# Fitting an antibody to a Cro/CI family regulator

How does an antibody grip a surface where small hydrophobic patches lie among charged side chains and exposed backbone? It has to cover the greasy parts while offering partners to polar groups that give up water. That is the problem posed by our target, a Cro/CI family transcriptional regulator from Bacillota.

Target sequence: MRKKKKSSFESSIHVYRAMARMTQQDLANRVGVSRQTIIQLERNKYNPSLLLAHDIANVFGVTIDDVFTFKETLNDDVEQEA

Starting antibody Fv: VH: QVQLQESGPGLVKPSETLSLTCTVSGGPGLLLVLRWGWIRQPPGKGLEWIGSINARGSTNYNPSLKSRVTISVDTSKNQFSLKMNSMTAADTAVYYCARLQNIIRSGDGYSRTYYVDYWGQGTLVTVSS VL: QSALTQPPSVSGAPGQRVAISCTGSSALIGASGNIHWYQQLPRTAPKLLIYGSSNRPSGVPDRFSGSQSGTSASLVITGLQPEDEADYFCQSYDRSLGPIVFGTGTKVTVL

Binder residues are marked VH or VL, and numbering is sequential along each chain. Every structure and outcome here is a computed prediction, not a laboratory measurement.

At the start, CDR-H1 lies against target Y16, M19, A20, R21 and F60. CDR-H2 reaches target G61, V62 and D66, while CDR-H3 spans target R30 to G32, D55, N58 and V59. Each variant is built on, and compared with, the current lead, initially this Fv.

## 1. VH L30I/I104L/R105H/Y115F

Can you tell me whether VH L30I/I104L/R105H/Y115F improves affinity?

Result: No, predicted affinity drops. VH L104 touches target D55 but lacks isoleucine's backbone hydrogen bond to target R30. VH H105 leaves target V31 and G32, VH F115 has no hydroxyl for target R30, and VH I30 only grazes target R21. Unedited VH S106 also loses its bonds to target D55. The cost may be spread across these losses.

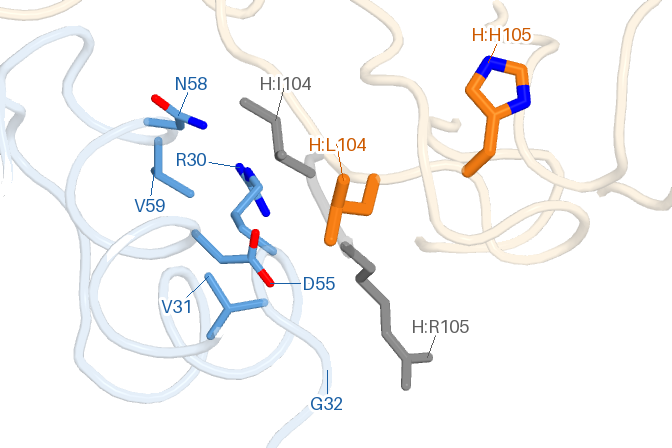
VH I104L/R105H with target R30, V31, G32 and D55, showing old side chains in gray, new ones in orange and target residues in blue. Dashes in these pictures mark polar contacts in a single prediction; the text counts only contacts that most of the models share.

## 2. VH T113S

Is binding preserved, improved or reduced following VH T113S?

Result: Reduced, in the prediction. VH T113 has no steady contact with the target, and the variant cannot be placed reliably, so contacts do not explain the loss.

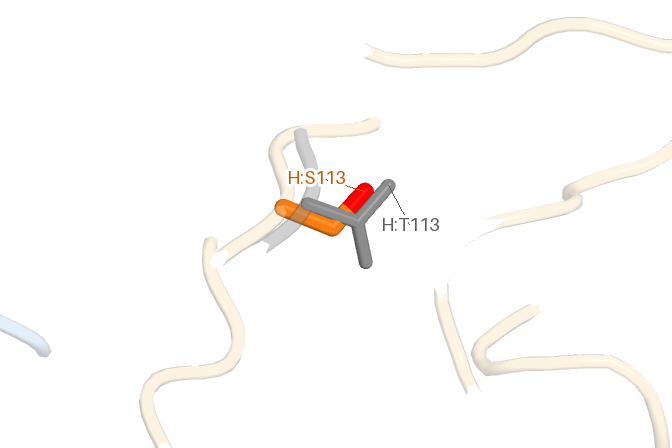
VH T113S, with no target residue close enough to draw.

## 3. VH G26Q/V33R/R105Y

Does VH G26Q/V33R/R105Y strengthen binding?

Result: No, modelled binding gets far weaker, and the pose becomes uncertain. VH V33 normally nestles among target Y16, M19, A20 and F60. A long, charged arginine plausibly suits that hydrophobic patch poorly, though the other edits also alter contacting residues.

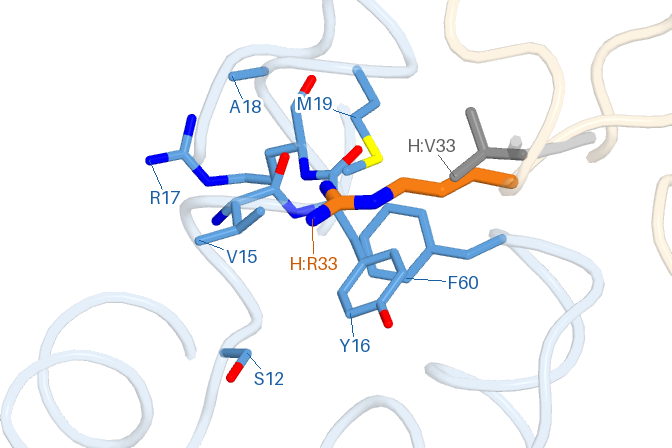
VH V33R, overlaid on the earlier pose, with target Y16, M19 and F60.

## 4. VH G27E/L34G/I103L

What's the likely effect of VH G27E/L34G/I103L?

Result: Likely a large loss in binding, with no dependable pose. In the current lead, VH L34 covers target A20 and pairs its backbone with that of target F60. Glycine removes the side chain and may loosen the backbone, but its effect cannot be separated from the other edits.

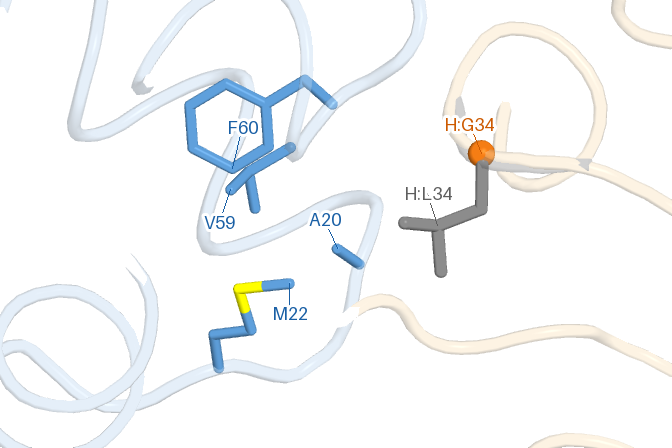
VH L34G, overlaid on the earlier pose, with target A20, M22, V59 and F60.

## 5. VH G27L/L32G/L34G/N102F

Would VH G27L/L32G/L34G/N102F compromise the binder's hold?

Result: Yes, the predicted hold is far weaker, and no clear pose emerges. The glycines remove leucines that rest on target M19 and A20, while phenylalanine cannot reproduce the side-chain hydrogen bond from VH N102 to the target V59 backbone. Both loops may suffer.

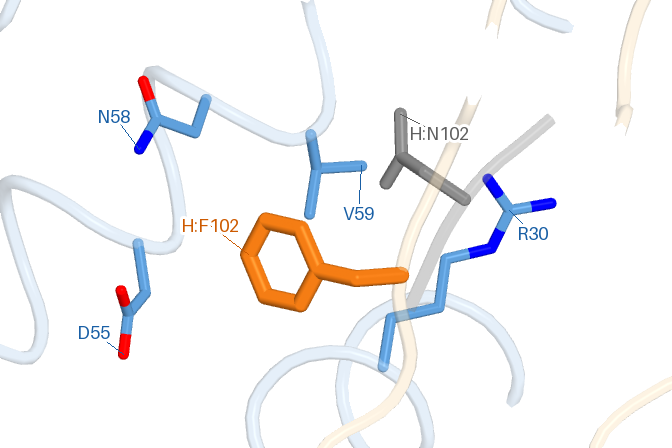
VH N102F with target R30, D55, N58 and V59.

## 6. VH G29W

Could you tell me whether VH G29W improves affinity?

Result: No, computed affinity drops sharply, and the placement is unreliable. VH G29 only brushes target M19, so there is little contact to lose. Perhaps tryptophan has no room, or the loop needs a bend that glycine permits.

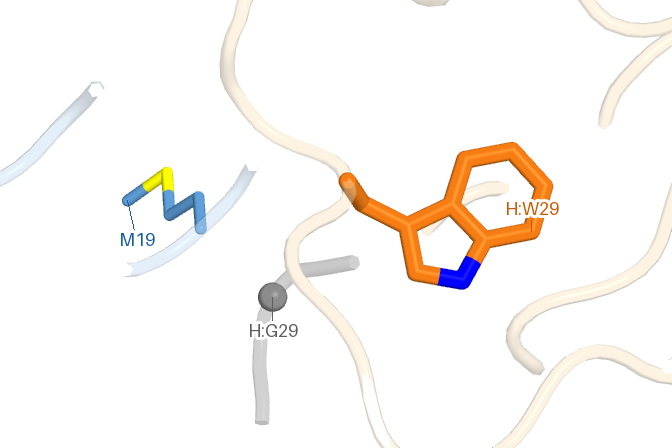
VH G29W, overlaid on the earlier pose, with target M19.

## 7. VH Q101F

Does VH Q101F leave binding preserved, improved or reduced?

Result: Predicted binding is reduced. VH Q101 lies against target R30, and a rigid, nonpolar ring may fit there less well than a flexible amide. Without a trustworthy pose for the variant, that remains an inference.

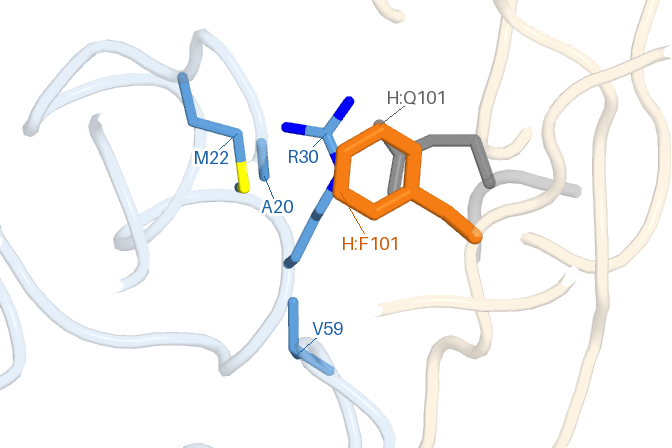
VH Q101F with target A20, M22, R30 and V59.

## 8. VH Y115W

Does VH Y115W strengthen binding?

Result: Yes, it strengthens predicted binding, and this variant becomes the current lead. Tyrosine's hydrogen bond to target R30 gives way to tryptophan packing, and VH Q101 switches from packing against that arginine to hydrogen bonding with it. A broad ring and a polar partner may suit arginine well enough to outweigh a lost bond from VH R99 to the target A20 backbone.

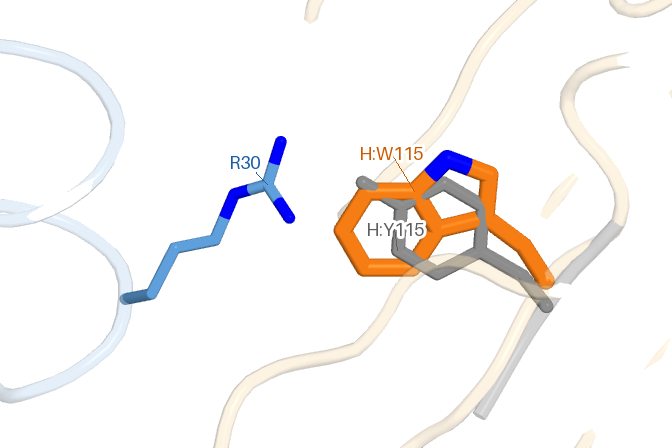
VH Y115W with target R30.

## 9. VH G29L/N54D/N102D/R105E

What should we expect from VH G29L/N54D/N102D/R105E?

Result: Likely a large loss in binding, with the pose unresolved. The edits add considerable negative charge facing a site that includes target D55 and D66, so repulsion is plausible. Replacing VH G29, already costly with tryptophan, may contribute too.

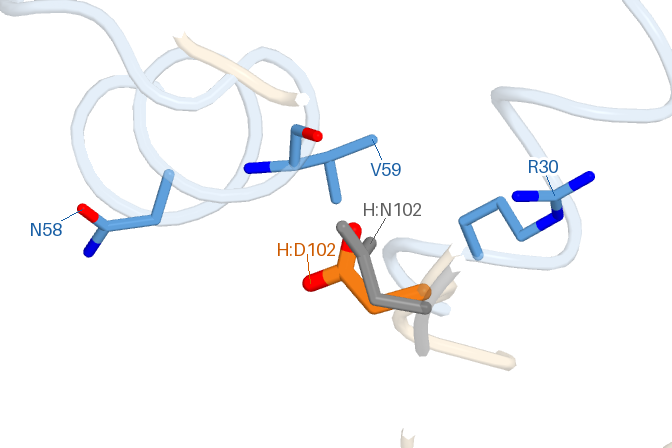
VH N102D, overlaid on the earlier pose, with target R30, N58 and V59.

## 10. VH G27Q/L32V/L34F

Would VH G27Q/L32V/L34F compromise the hold?

Result: Unlikely; the hold is predicted to tighten, and all three edits join the current lead. VH Q27 packs against and hydrogen bonds to target R21, while VH G26 loses its bond there. VH V32 retains contact with target M19. VH F34 keeps the backbone bond to target F60 and covers target M22 as well as A20. Either added contact could explain the gain.

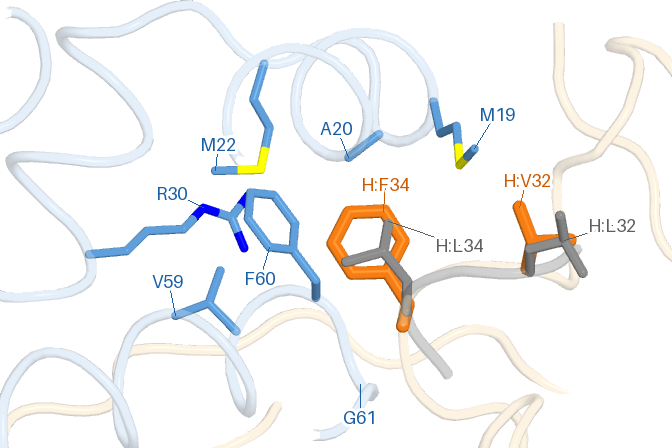
VH L32V/L34F with target M19, A20, M22 and F60.

## 11. VH N54Y/R56I/I104V/R112Q

Can you say whether VH N54Y/R56I/I104V/R112Q improves affinity?

Result: No, expected affinity falls steeply, and no convincing pose remains. In the current lead, VH N54 hydrogen bonds to the target G61 backbone and VH R56 forms a salt bridge with target D66. A bulky ring and an uncharged isoleucine probably serve that polar edge poorly, although neither is tested alone.

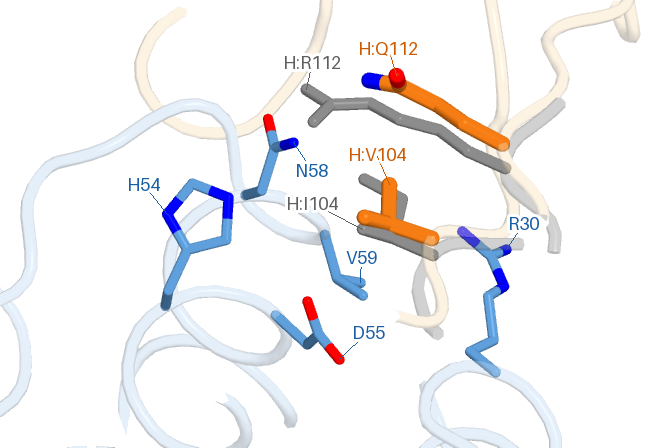
VH I104V/R112Q with target R30, H54, D55, N58 and V59.

## 12. VH N102V/W115Y with VL S53N

Is binding preserved, improved or reduced following VH N102V/W115Y with VL S53N?

Result: Greatly reduced, by prediction. VH V102 still touches target V59, but the hydrogen bonds from this position to target R30 and V59 disappear. VH Y115 regains its bond to target R30 as VH Q101 loses its own, and VL N53 makes no steady contact. A disturbed network around that arginine may be responsible, but no single edit can be blamed.

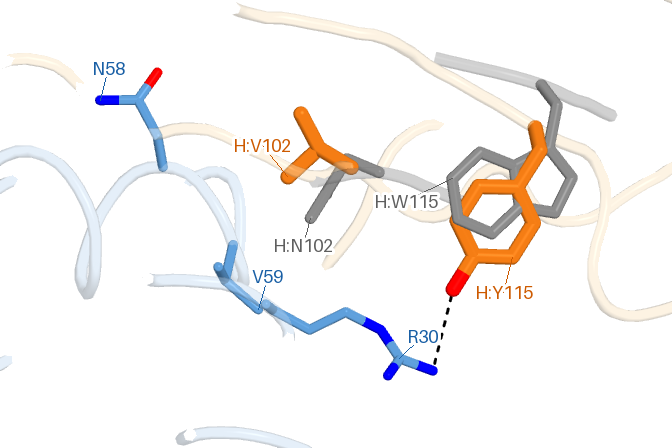
VH N102V/W115Y with target R30, N58 and V59.

## 13. VH A55L/N102D/I104K/G107S

Does VH A55L/N102D/I104K/G107S strengthen binding?

Result: No, computed binding is far weaker, and the binder's position is uncertain. VH N102 and I104 both lie against target V59 in the current lead. Charges beside that nonpolar side chain could be costly to bury, though the other edits may also matter.

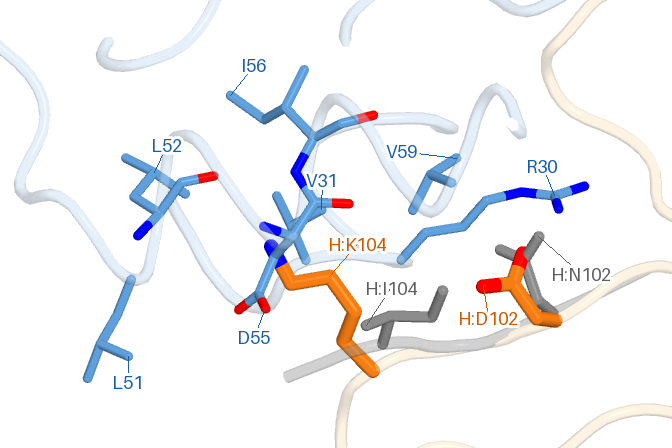
VH N102D/I104K, overlaid on the earlier pose, with target R30, D55 and V59.

## 14. VH I104V

What's the likely effect of VH I104V alone?

Result: Likely no real change in binding, so the current lead stays. Valine preserves the backbone bond to target R30 and the packing against target D55, N58 and V59, while other contacts show both gains and losses. Isoleucine's extra carbon appears dispensable.

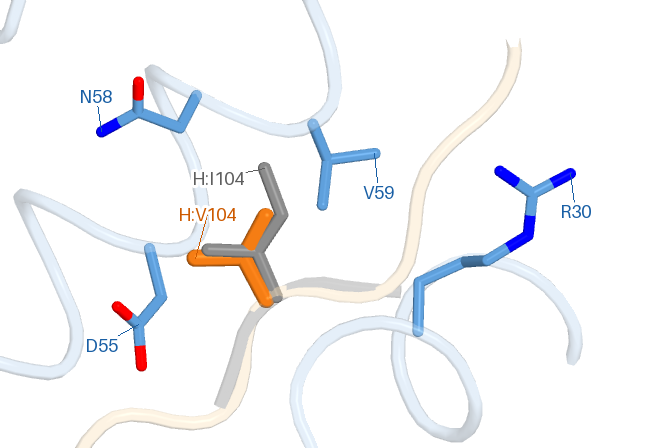
VH I104V with target R30, D55, N58 and V59.

## 15. VH V33I/R56A/R105Y/R112K

Would VH V33I/R56A/R105Y/R112K compromise the hold?

Result: Yes, the modelled hold is severely compromised, and the pose shifts. VH I33 still occupies its hydrophobic patch, adding target Y16. However, VH A56 loses target V62 and the D66 salt bridge, and VH Y105 loses target N29, V31 and G32. Removing those two arginines is a plausible cause.

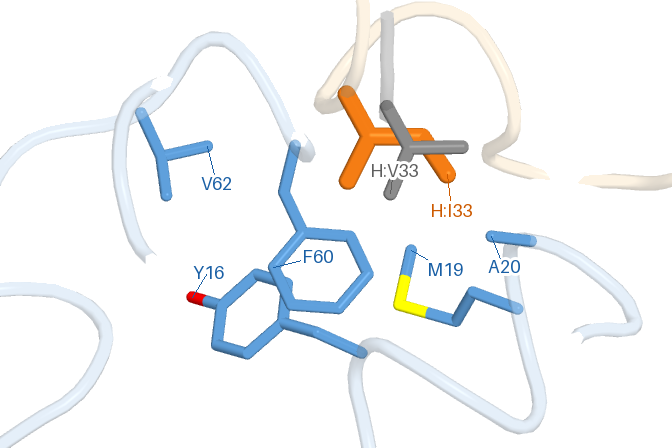
VH V33I with target Y16, M19, A20 and F60.

## 16. VH F34Q

Would you tell me whether VH F34Q improves affinity?

Result: No, predicted affinity drops a long way. Glutamine only skims target A20, M22 and F60, and the backbone bond to target F60 is gone. This single edit suggests that a hydrophobic side chain here both covers the patch and positions the backbone for bonding.

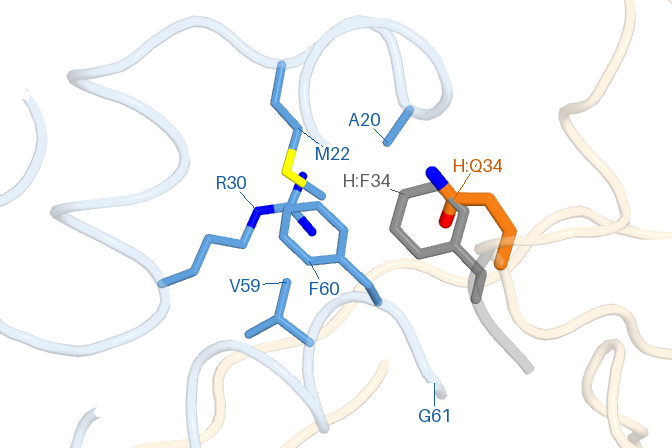
VH F34Q with target A20, M22 and F60.

## 17. VH R56N

Is binding preserved, improved or reduced after VH R56N?

Result: Reduced, as modelled. Short, neutral asparagine loses the salt bridge to target D66 and scarcely reaches target V62. Arginine's charge and length probably both help here.

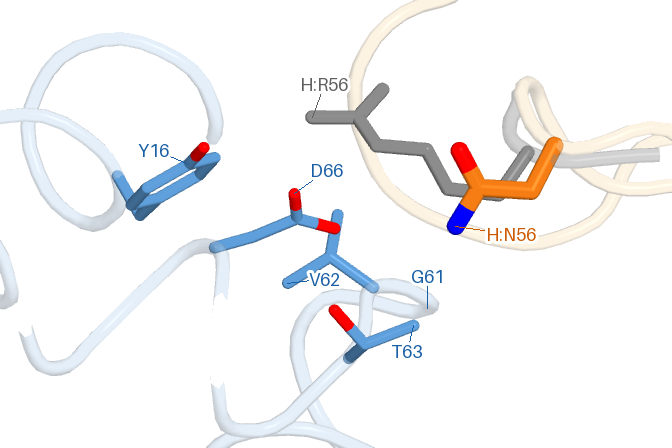
VH R56N with target G61, V62, T63 and D66.

## 18. VH Q27D/N102V/I104V/G107L

Does VH Q27D/N102V/I104V/G107L strengthen binding?

Result: Yes, predicted binding strengthens, and these edits enter the current lead. VH D27 forms a salt bridge with target R21, and VH L107 reaches target L51 and L52, where glycine offered no side chain. VH V102 gives up asparagine's bond to target V59, but both valines keep backbone bonds to target R30. The salt bridge and leucine packing plausibly drive the gain, though neither is isolated. VH N102V also appears in variant 12, a reminder that a group's outcome need not describe each member.

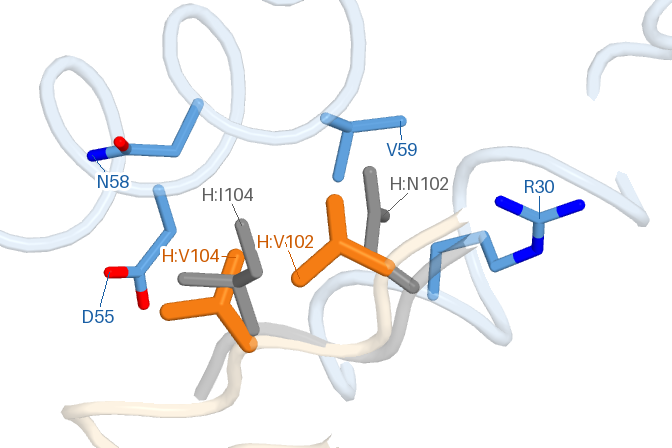
VH N102V/I104V with target R30, D55, N58 and V59.

## What does this target want?

The best design overall is variant 18, carrying VH G27D/L32V/L34F/N102V/I104V/G107L/Y115W relative to the start, with VL unchanged. Its interface is confidently modelled, and its predicted binding is far better than the starting Fv's.

Final sequences: VH: QVQLQESGPGLVKPSETLSLTCTVSGDPGLLVVFRWGWIRQPPGKGLEWIGSINARGSTNYNPSLKSRVTISVDTSKNQFSLKMNSMTAADTAVYYCARLQVIVRSLDGYSRTYWVDYWGQGTLVTVSS VL: QSALTQPPSVSGAPGQRVAISCTGSSALIGASGNIHWYQQLPRTAPKLLIYGSSNRPSGVPDRFSGSQSGTSASLVITGLQPEDEADYFCQSYDRSLGPIVFGTGTKVTVL

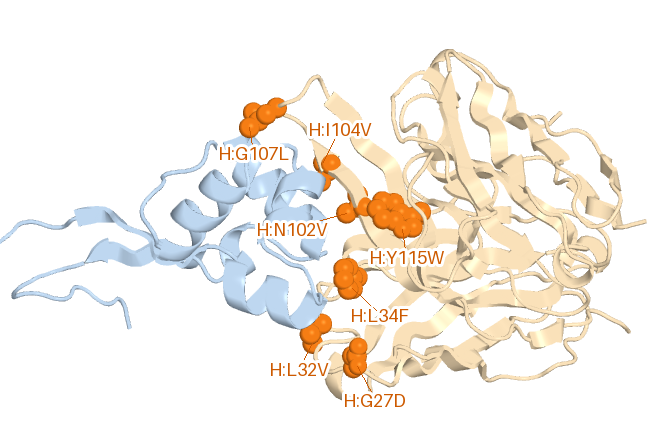
The whole final complex, with the target pale blue, the binder pale orange and side chains that differ from the start as orange spheres.

In CDR-H1, the predictions favor a compact hydrophobic residue at VH 33 against target Y16 and M19, and a large one at VH 34 over target A20, with its backbone bonded to target F60. They also favor complementary charges: arginine at VH 56 for target D66 and, less certainly, aspartate at VH 27 for target R21.

In CDR-H3, they favor surrounding target R30 with glutamine at VH 101, tryptophan at VH 115 and backbone bonds from modest, uncharged residues at VH 102 and 104. The best design also keeps VH R105 against target V31 and G32 and VH S106 bonded to target D55, and adds leucine at VH 107 for target L51 and L52.

Single edits argue against tryptophan at VH 29, glutamine at VH 34, asparagine at VH 56, phenylalanine at VH 101 and serine at VH 113. More tentatively, combined edits warn against glycine at VH 34, replacing VH R105, and placing charges at VH 33, 102 or 104.